Q: The target is NAD(P)H-dependent oxidoreductase subunit E from Bacillota, or one domain of it: MKIEICVGSSCTMMSAMNILDYFEDWAENMRERAEEAEVEIEEIEVIPIKCRRNCKGAYDASPVVYINGEIIENANNDKILEEIFKVYDFKGLM

The starting binder is a nanobody, numbered sequentially rather than by an antibody scheme: QVQLVESGGGLVQAGGSLRLSCTASGYISSTTVMAWYRQAPGKERELVAAILSKDVTKYADSVKGRFTISRDNTKNTVSLQMDSLKPEDTAVYYCNAVDLGAPNFRKDIFWGQGTQVTVSS

Predicted complex (target, then binder):
């Protein structure tokens, strides 16, 4: 699963960096749980990216996150976790 | 600390219906997944259905179209409506809660004691 976080606007940069830090920690916790349970999981990539022109002059869509290429506008941790729940196979780690 | 209490299990004829209910005591966050698992004798526990929010659900392939999970946040209750029941649905059904947003959600996994569902042919 690829989580791409747009870090393009100065107005949104603080919230985008907080989202980045949160999901880097979240992904590491998932890897640790998979290791402890001796379960192989789909790789989790958390990637800061440049603006892809889906940000309409910053504030209306930001922060912008992509999960497996699907856009989340006005992103927050809860919206991102909801999309992760939809697309990610937890391999019984729930 | 969360405690889960299941109810609604019992004996039913094949083709019948049951509604399982699970009530959580304590705080349930907006990032908590509530789920139903089942375990038949001699088999591993398997996921039946899970719900994060009203429209965000998952189902095992074996129950899709027959079972419906729902959640009432005002009562901290998750329900499993089980229709068109088959003998192979016979199992102990367990309520489960996991906060996906918690830093170490292994420690924040809660289980009920289970409720027996028996489907006679």
């Amino acid at each position: 699963m690829k989580i791409e976080i747009c870090v393009g606007s100065s107005c949104t940069m603080m919230s985008a960096m907080n989202i980045l830090d949160y999901f880097e920690d979240w992904a590491e916790n998932m890897r640790e749980r998979a290791e402890e349970a001796e379960v192989e999981i789909e790789e989790i990539e958390v990637i800061p990216i440049k603006c892809r022109r889906n940000c309409k002059g910053a504030y209306d869509a930001s922060p912008v996150v992509y999960i497996n290429g699907e856009i989340i506008e006005n992103a927050n941790n809860d919206k991102i976790l909801e999309e992760i729940f939809k697309v990610y196979d937890f391999k019984g780690l729930m | 600390q969360v405690q889960l209490v299941e109810s609604g299990g019992g004996l039913v004829q094949a083709g019948g219906s049951l509604r399982l209910s699970c009530t959580a005591s304590g705080y349930i966050s907006s990032t908590t997944v509530m789920a139903w698992y089942r375990q038949a004798p001699g088999k591993e526990r398997e996921l039946v259905a899970a719900i994060l929010s009203k429209d965000v659900t998952k189902y095992a392939d074996s129950v899709k179209g027959r079972f419906t999970i729902s959640r009432d946040n005002t009562k901290n209750t998750v329900s499993l409506q089980m229709d068109s029941l088959k003998p192979e649905d016979t199992a102990v059904y367990y309520c489960n809660a996991v906060d996906l947003g918690a830093p170490n959600f292994r420690k924040d996994i809660f289980w009920g004691q289970g409720t027996q569902v028996t489907v006679s042919s």

Where do they meet?

A: All structures and binding outcomes here are computed predictions, not measurements. The site is largely helical. The binder's Val33 in CDR1 and Ala50, Leu52, Val56 and Lys58 in CDR2 gather around target Phe85. CDR3 covers target Phe90 and Met94 and reaches along the stretch from Tyr22 to Glu36.

Q: Is binding enhanced by lysine in place of Leu52 and threonine in place of Gly101?

A: No, predicted binding is greatly diminished. Leu52 originally rests against target Glu82 and Phe85, and Gly101's backbone hydrogen-bonds to target Tyr22. The variant has no reliable docking position. A charge beside the aromatic ring may be unwelcome, but either replacement could be responsible.

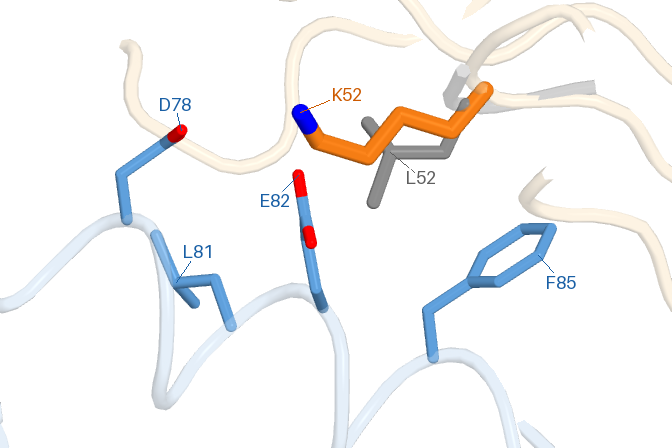
Lysine (orange) in place of Leu52 (gray), with target Asp78, Leu81, Glu82 and Phe85 in blue. The close-ups each come from a single predicted structure, whose polar contacts are dashed; some don't hold up in repeat predictions, and the text doesn't count them.

Q: Could glutamate in place of Phe105 cost the binder some grip?

A: Yes, the modelled grip loosens. This CDR3 phenylalanine lies against target Met30, whereas glutamate finds no lasting partner, probably because a carboxylate suits that greasy side chain poorly.

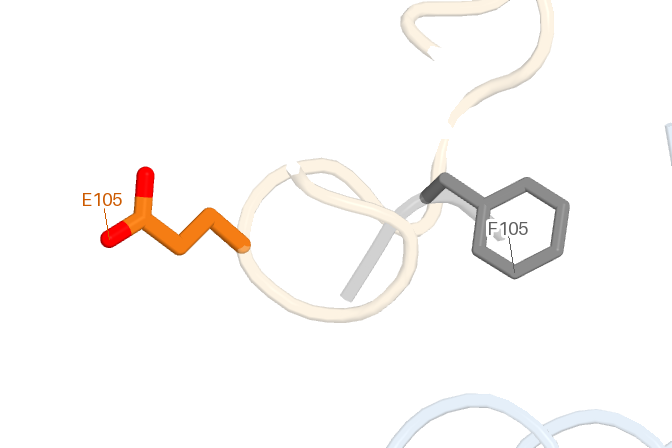
Glutamate in place of Phe105, with the old binder overlaid on the new pose.

Q: Do glycine in place of Leu52 and glutamates in place of Arg106 and Lys107 make a better binder?

A: No, a far worse one is predicted, with no trustworthy pose. Glycine removes the side chain touching target Phe85, and glutamate could repel Arg106's salt-bridge partner, target Glu36. Lys107 has no stable contact to lose.

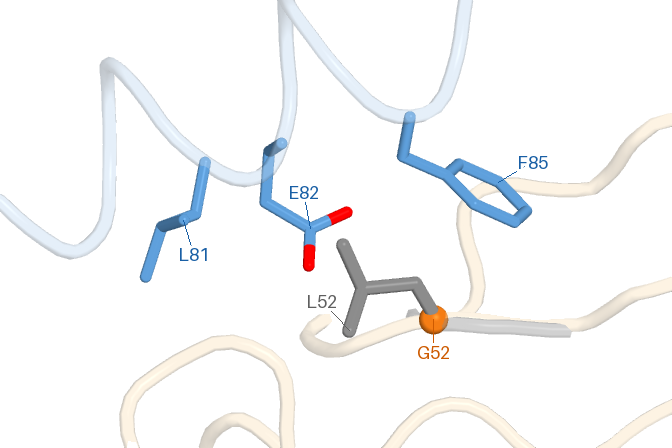
Glycine in place of Leu52, with target Leu81, Glu82 and Phe85.

Q: Would threonine in place of Val98 and isoleucine in place of Leu100 be a gain or a loss?

A: A predicted gain, so both CDR3 replacements enter the working design. Threonine keeps valine's contact with target Met94. Isoleucine retains the backbone hydrogen bond to target Trp26 and packing against Phe90, but gives up Phe85 and Met94. These contacts don't explain the gain.

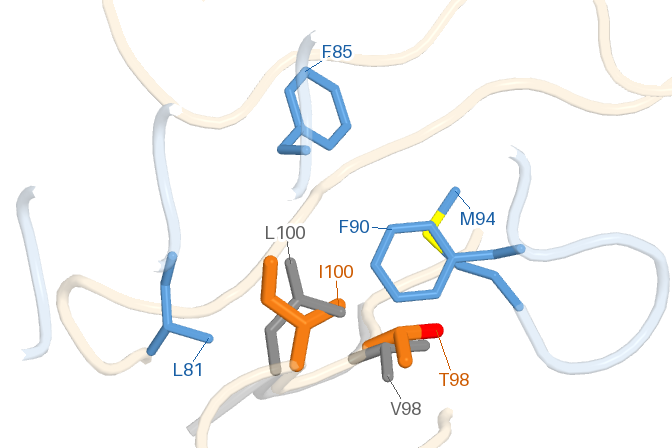
Isoleucine in place of Leu100 and threonine in place of Val98, with target Phe85, Phe90 and Met94.

Q: Does affinity improve with tyrosine in place of Val56, tryptophan in place of Thr57 and isoleucine in place of Thr98?

A: No, expected affinity is poorer. Tyr56 keeps target Glu82 and Phe85 but loses Lys86. Position 57 still only grazes target Phe85, and 98 still meets Met94, so the added bulk seems to buy little.

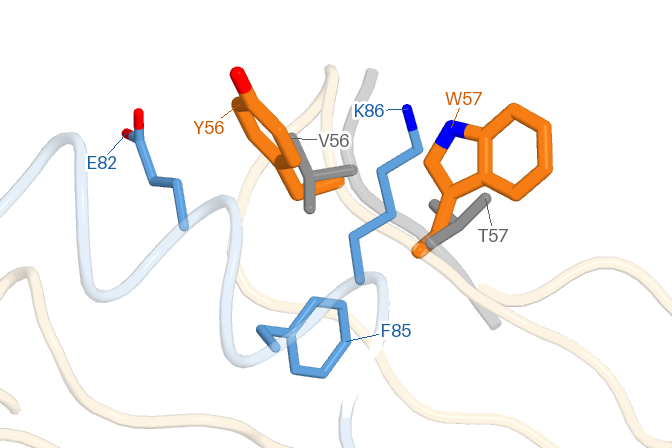
Tyrosine in place of Val56 and tryptophan in place of Thr57, with target Glu82, Phe85 and Lys86.

Q: With threonine in place of Val33 and proline in place of Val56, is binding tighter or looser?

A: Looser, by prediction. Both keep their target partners: Phe85 and Met94 for position 33, and Glu82, Phe85 and Lys86 for 56. The cause is unclear, though threonine brings a hydroxyl to a hydrophobic patch and proline constrains the backbone.

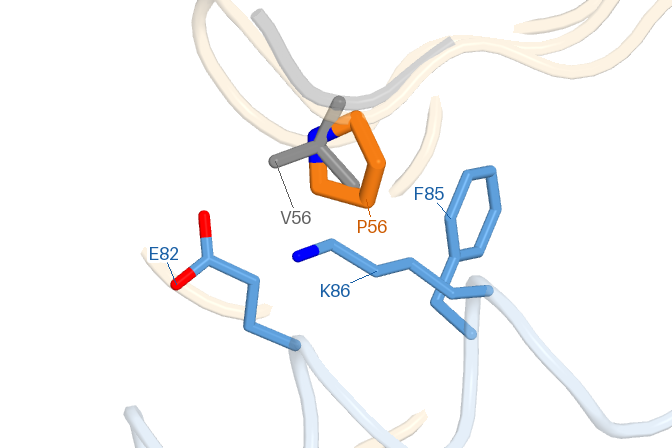
Proline in place of Val56, with target Glu82, Phe85 and Lys86.

Q: Is binding enhanced by serine in place of Lys54, valine in place of Thr98 and leucine in place of Ile100?

A: No, computed binding is diminished. Ser54 gains a hydrogen bond to target Glu82, Val98 keeps Met94, and Leu100 regains Phe85 and Met94. The loss fits with undoing the earlier pair, although serine's effect isn't isolated. Extra contacts need not improve a design.

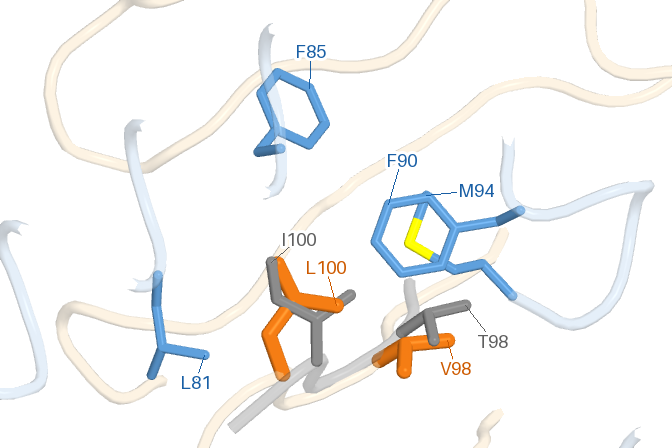
Leucine in place of Ile100 and valine in place of Thr98, with target Phe85, Phe90 and Met94.

Q: Could alanine in place of Thr98 cost some grip?

A: No, the predicted grip stays about the same. Alanine still touches target Met94, suggesting that threonine's hydroxyl is dispensable. The working design keeps Thr98.

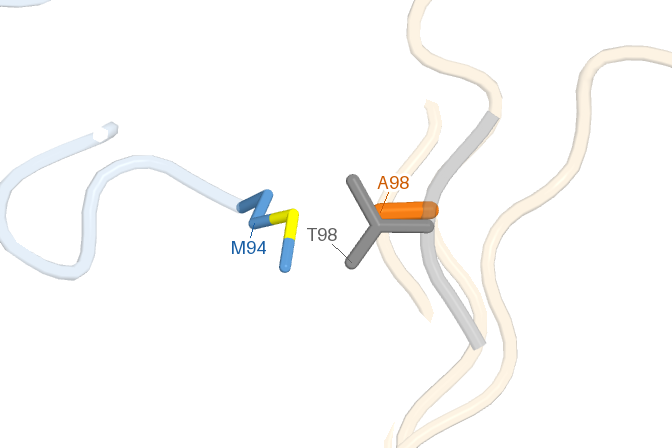
Alanine in place of Thr98, with target Met94.

Q: Does glutamate in place of Leu52 make a better binder?

A: No, a far worse one in the prediction, without a dependable pose. Leucine packs against target Phe85 and Glu82, so glutamate probably both spoils hydrophobic packing and repels the neighbouring acid. Here position 52 alone accounts for the damage.

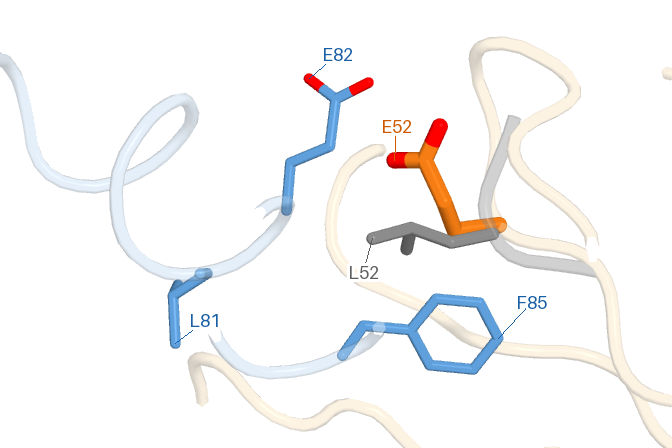
Glutamate in place of Leu52, with target Leu81, Glu82 and Phe85.

Q: Would methionine in place of Ala50, valine in place of Gly101 and asparagine in place of Pro103 be a gain or a loss?

A: A large predicted loss, and the variant can't be placed reliably. In the working design, Ala50 touches target Phe85, while the backbones of Gly101 and Pro103 bond to target Tyr22 and Asn29. Crowding or an altered loop shape could be responsible.

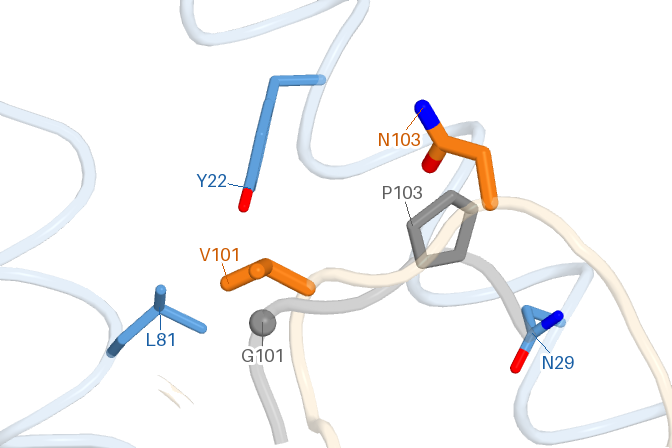
Valine in place of Gly101 and asparagine in place of Pro103, with target Tyr22, Asn29 and Leu81.

Q: Do leucine in place of Thr31 and serine in place of Asn104 give better affinity?

A: No, much poorer modelled affinity. Leu31 keeps target Leu81 and adds Asp78, while position 104 still only brushes Arg33. However, binder Ser30 loses its hydrogen bond to target Asp78, and binder Val33 and Tyr37 lose their hold on target Met94, suggesting a shifted interface.

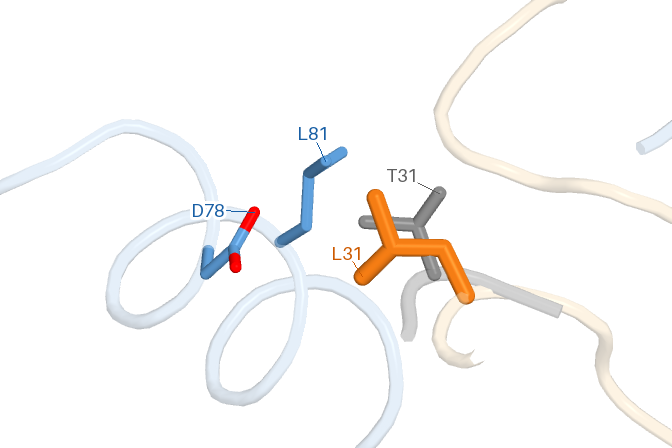
Leucine in place of Thr31, with target Asp78 and Leu81.

Q: With glycine in place of Val33 and alanine in place of Gly101, is binding tighter or looser?

A: Much looser, as computed. Gly33 scarcely reaches target Phe85 and Met94, probably leaving a gap where valine packs. Ala101 lacks glycine's backbone hydrogen bond to target Tyr22. Either loss could matter.

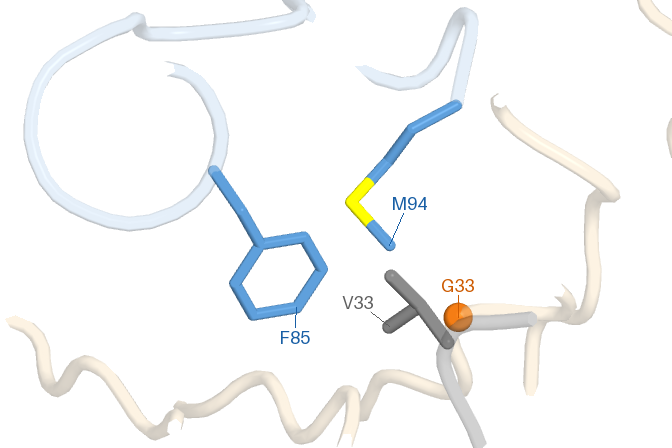
Glycine in place of Val33, with target Phe85 and Met94.

Q: Is binding enhanced by tyrosine in place of Ala102?

A: Yes, predicted binding is enhanced, and Tyr102 joins the working design. Alanine has no consistent partner, whereas tyrosine lies against target Tyr22, Asp25, Trp26 and Asn29, its backbone bonding to Tyr22. A broad ring with a polar tip plausibly suits this mixed aromatic and polar helix face.

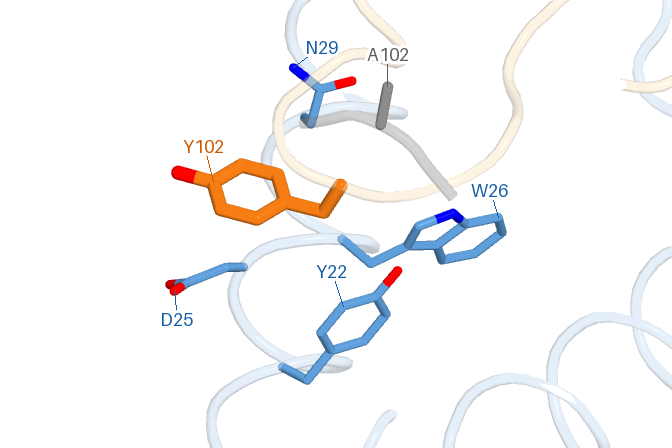
Tyrosine in place of Ala102, with target Tyr22, Asp25, Trp26 and Asn29.

Q: Could isoleucine in place of Val33, glutamate in place of Lys58 and leucine in place of Thr98 cost some grip?

A: Yes, the expected grip loosens. Ile33 trades target Met94 for Phe90, and Leu98 adds Phe90. Glu58 loses lysine's packing and its hydrogen bonds to the target backbone at Phe85 and Tyr88. That may matter, since a carboxylate cannot donate to backbone carbonyls.

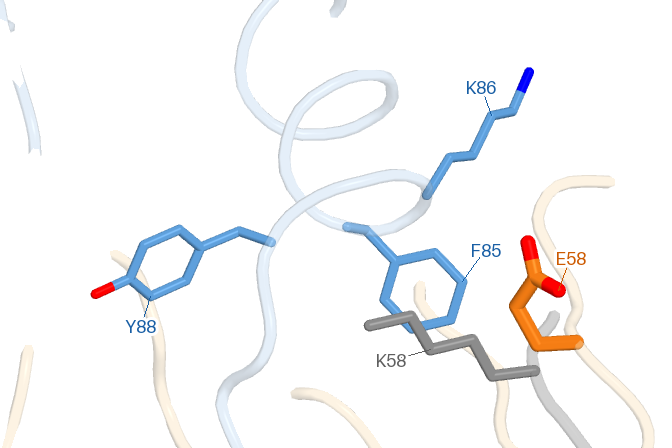
Glutamate in place of Lys58, with target Phe85, Lys86 and Tyr88.

Q: Do proline in place of Thr98, phenylalanine in place of Tyr102 and serine in place of Phe105 make a better binder?

A: No, a far worse one is predicted. Pro98 still meets target Met94, but Phe102 holds none of tyrosine's contacts. Ser105 exchanges packing against target Met30, Arg33 and Phe90 for a backbone bond to Arg33. CDR3 may rearrange, so tyrosine's missing hydroxyl can't be singled out.

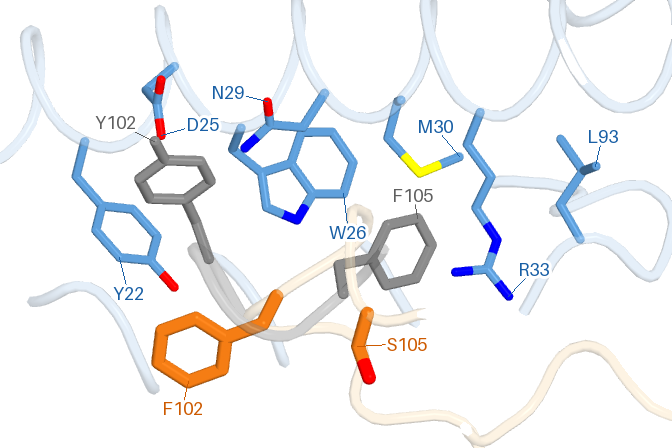
Serine in place of Phe105 and phenylalanine in place of Tyr102, with target Tyr22, Trp26, Met30 and Arg33.

Q: Would tyrosine in place of Asp108 be a gain or a loss?

A: A modelled loss. Neither residue engages the target steadily, but binder Tyr102 loses target Tyr22 and Asp25, suggesting an indirect effect through CDR3's shape.

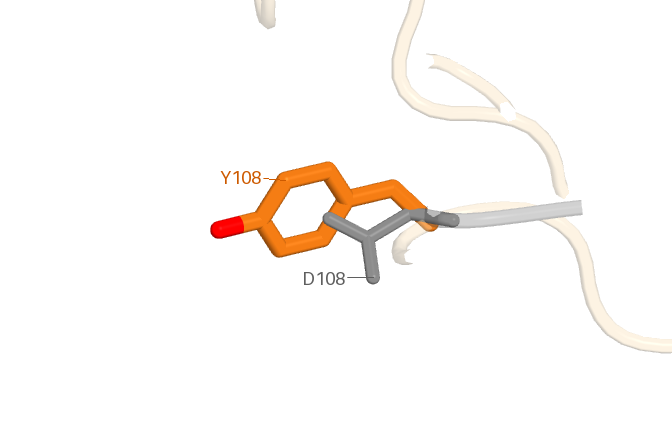
Tyrosine in place of Asp108.

Q: Does affinity improve with valine in place of Asn104, glutamate in place of Lys107 and tyrosine in place of Asp108?

A: Yes, predicted affinity is better, and all three are kept. None of the old residues has a lasting contact. Now Tyr108 packs against target Arg33, Val104 grazes it, and Glu107 stays free. The backbones of binder Asp99 and Gly101 also bond to that arginine, and binder Ile109 reaches target Met94, though binder Phe105 loses target Met30 and Phe90. Since Tyr108 alone is unfavourable, its neighbours may help position the ring.

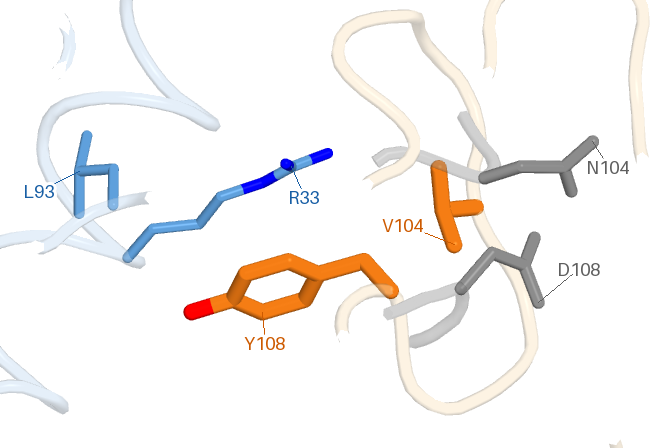
Tyrosine in place of Asp108 and valine in place of Asn104, with target Arg33 and Leu93.

Q: Which design is best overall?

A: The one carrying Thr98, Ile100, Tyr102, Val104, Glu107 and Tyr108, predicted to bind far better than the start: QVQLVESGGGLVQAGGSLRLSCTASGYISSTTVMAWYRQAPGKERELVAAILSKDVTKYADSVKGRFTISRDNTKNTVSLQMDSLKPEDTAVYYCNATDIGYPVFREYIFWGQGTQVTVSS

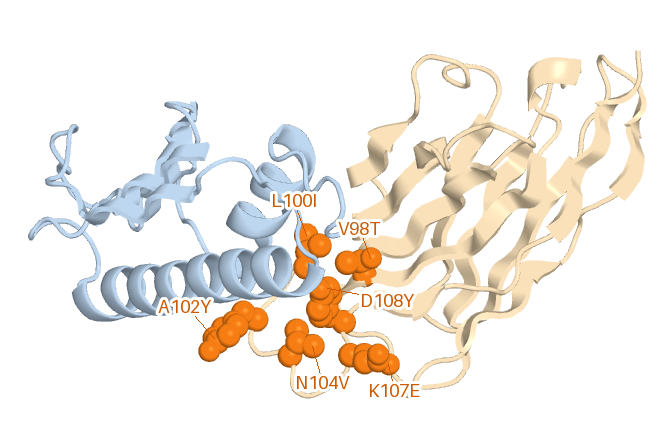
The final complex, with the target pale blue, the binder pale orange and replaced side chains as orange spheres.

Q: What does this target want from a binder?

A: The predictions favor compact hydrophobic side chains around target Phe85, supplied by binder Val33, Ala50, Leu52 and Val56, with Lys58 and framework Tyr37 hydrogen-bonding to the target backbone. In CDR3, they favor threonine or alanine at 98 beside target Met94, together with Ile100 against target Phe90. They also favor Tyr102 on the helix around target Trp26, and Tyr108 against target Arg33 when accompanied by Val104 and Glu107.

The clearest thing to avoid is glutamate at binder position 52. Glutamate at 105 and an unaccompanied Tyr108 are also disfavored. Every variant replacing binder Val33, Val56, Lys58 or Gly101 is predicted to be worse, though each carries other replacements too.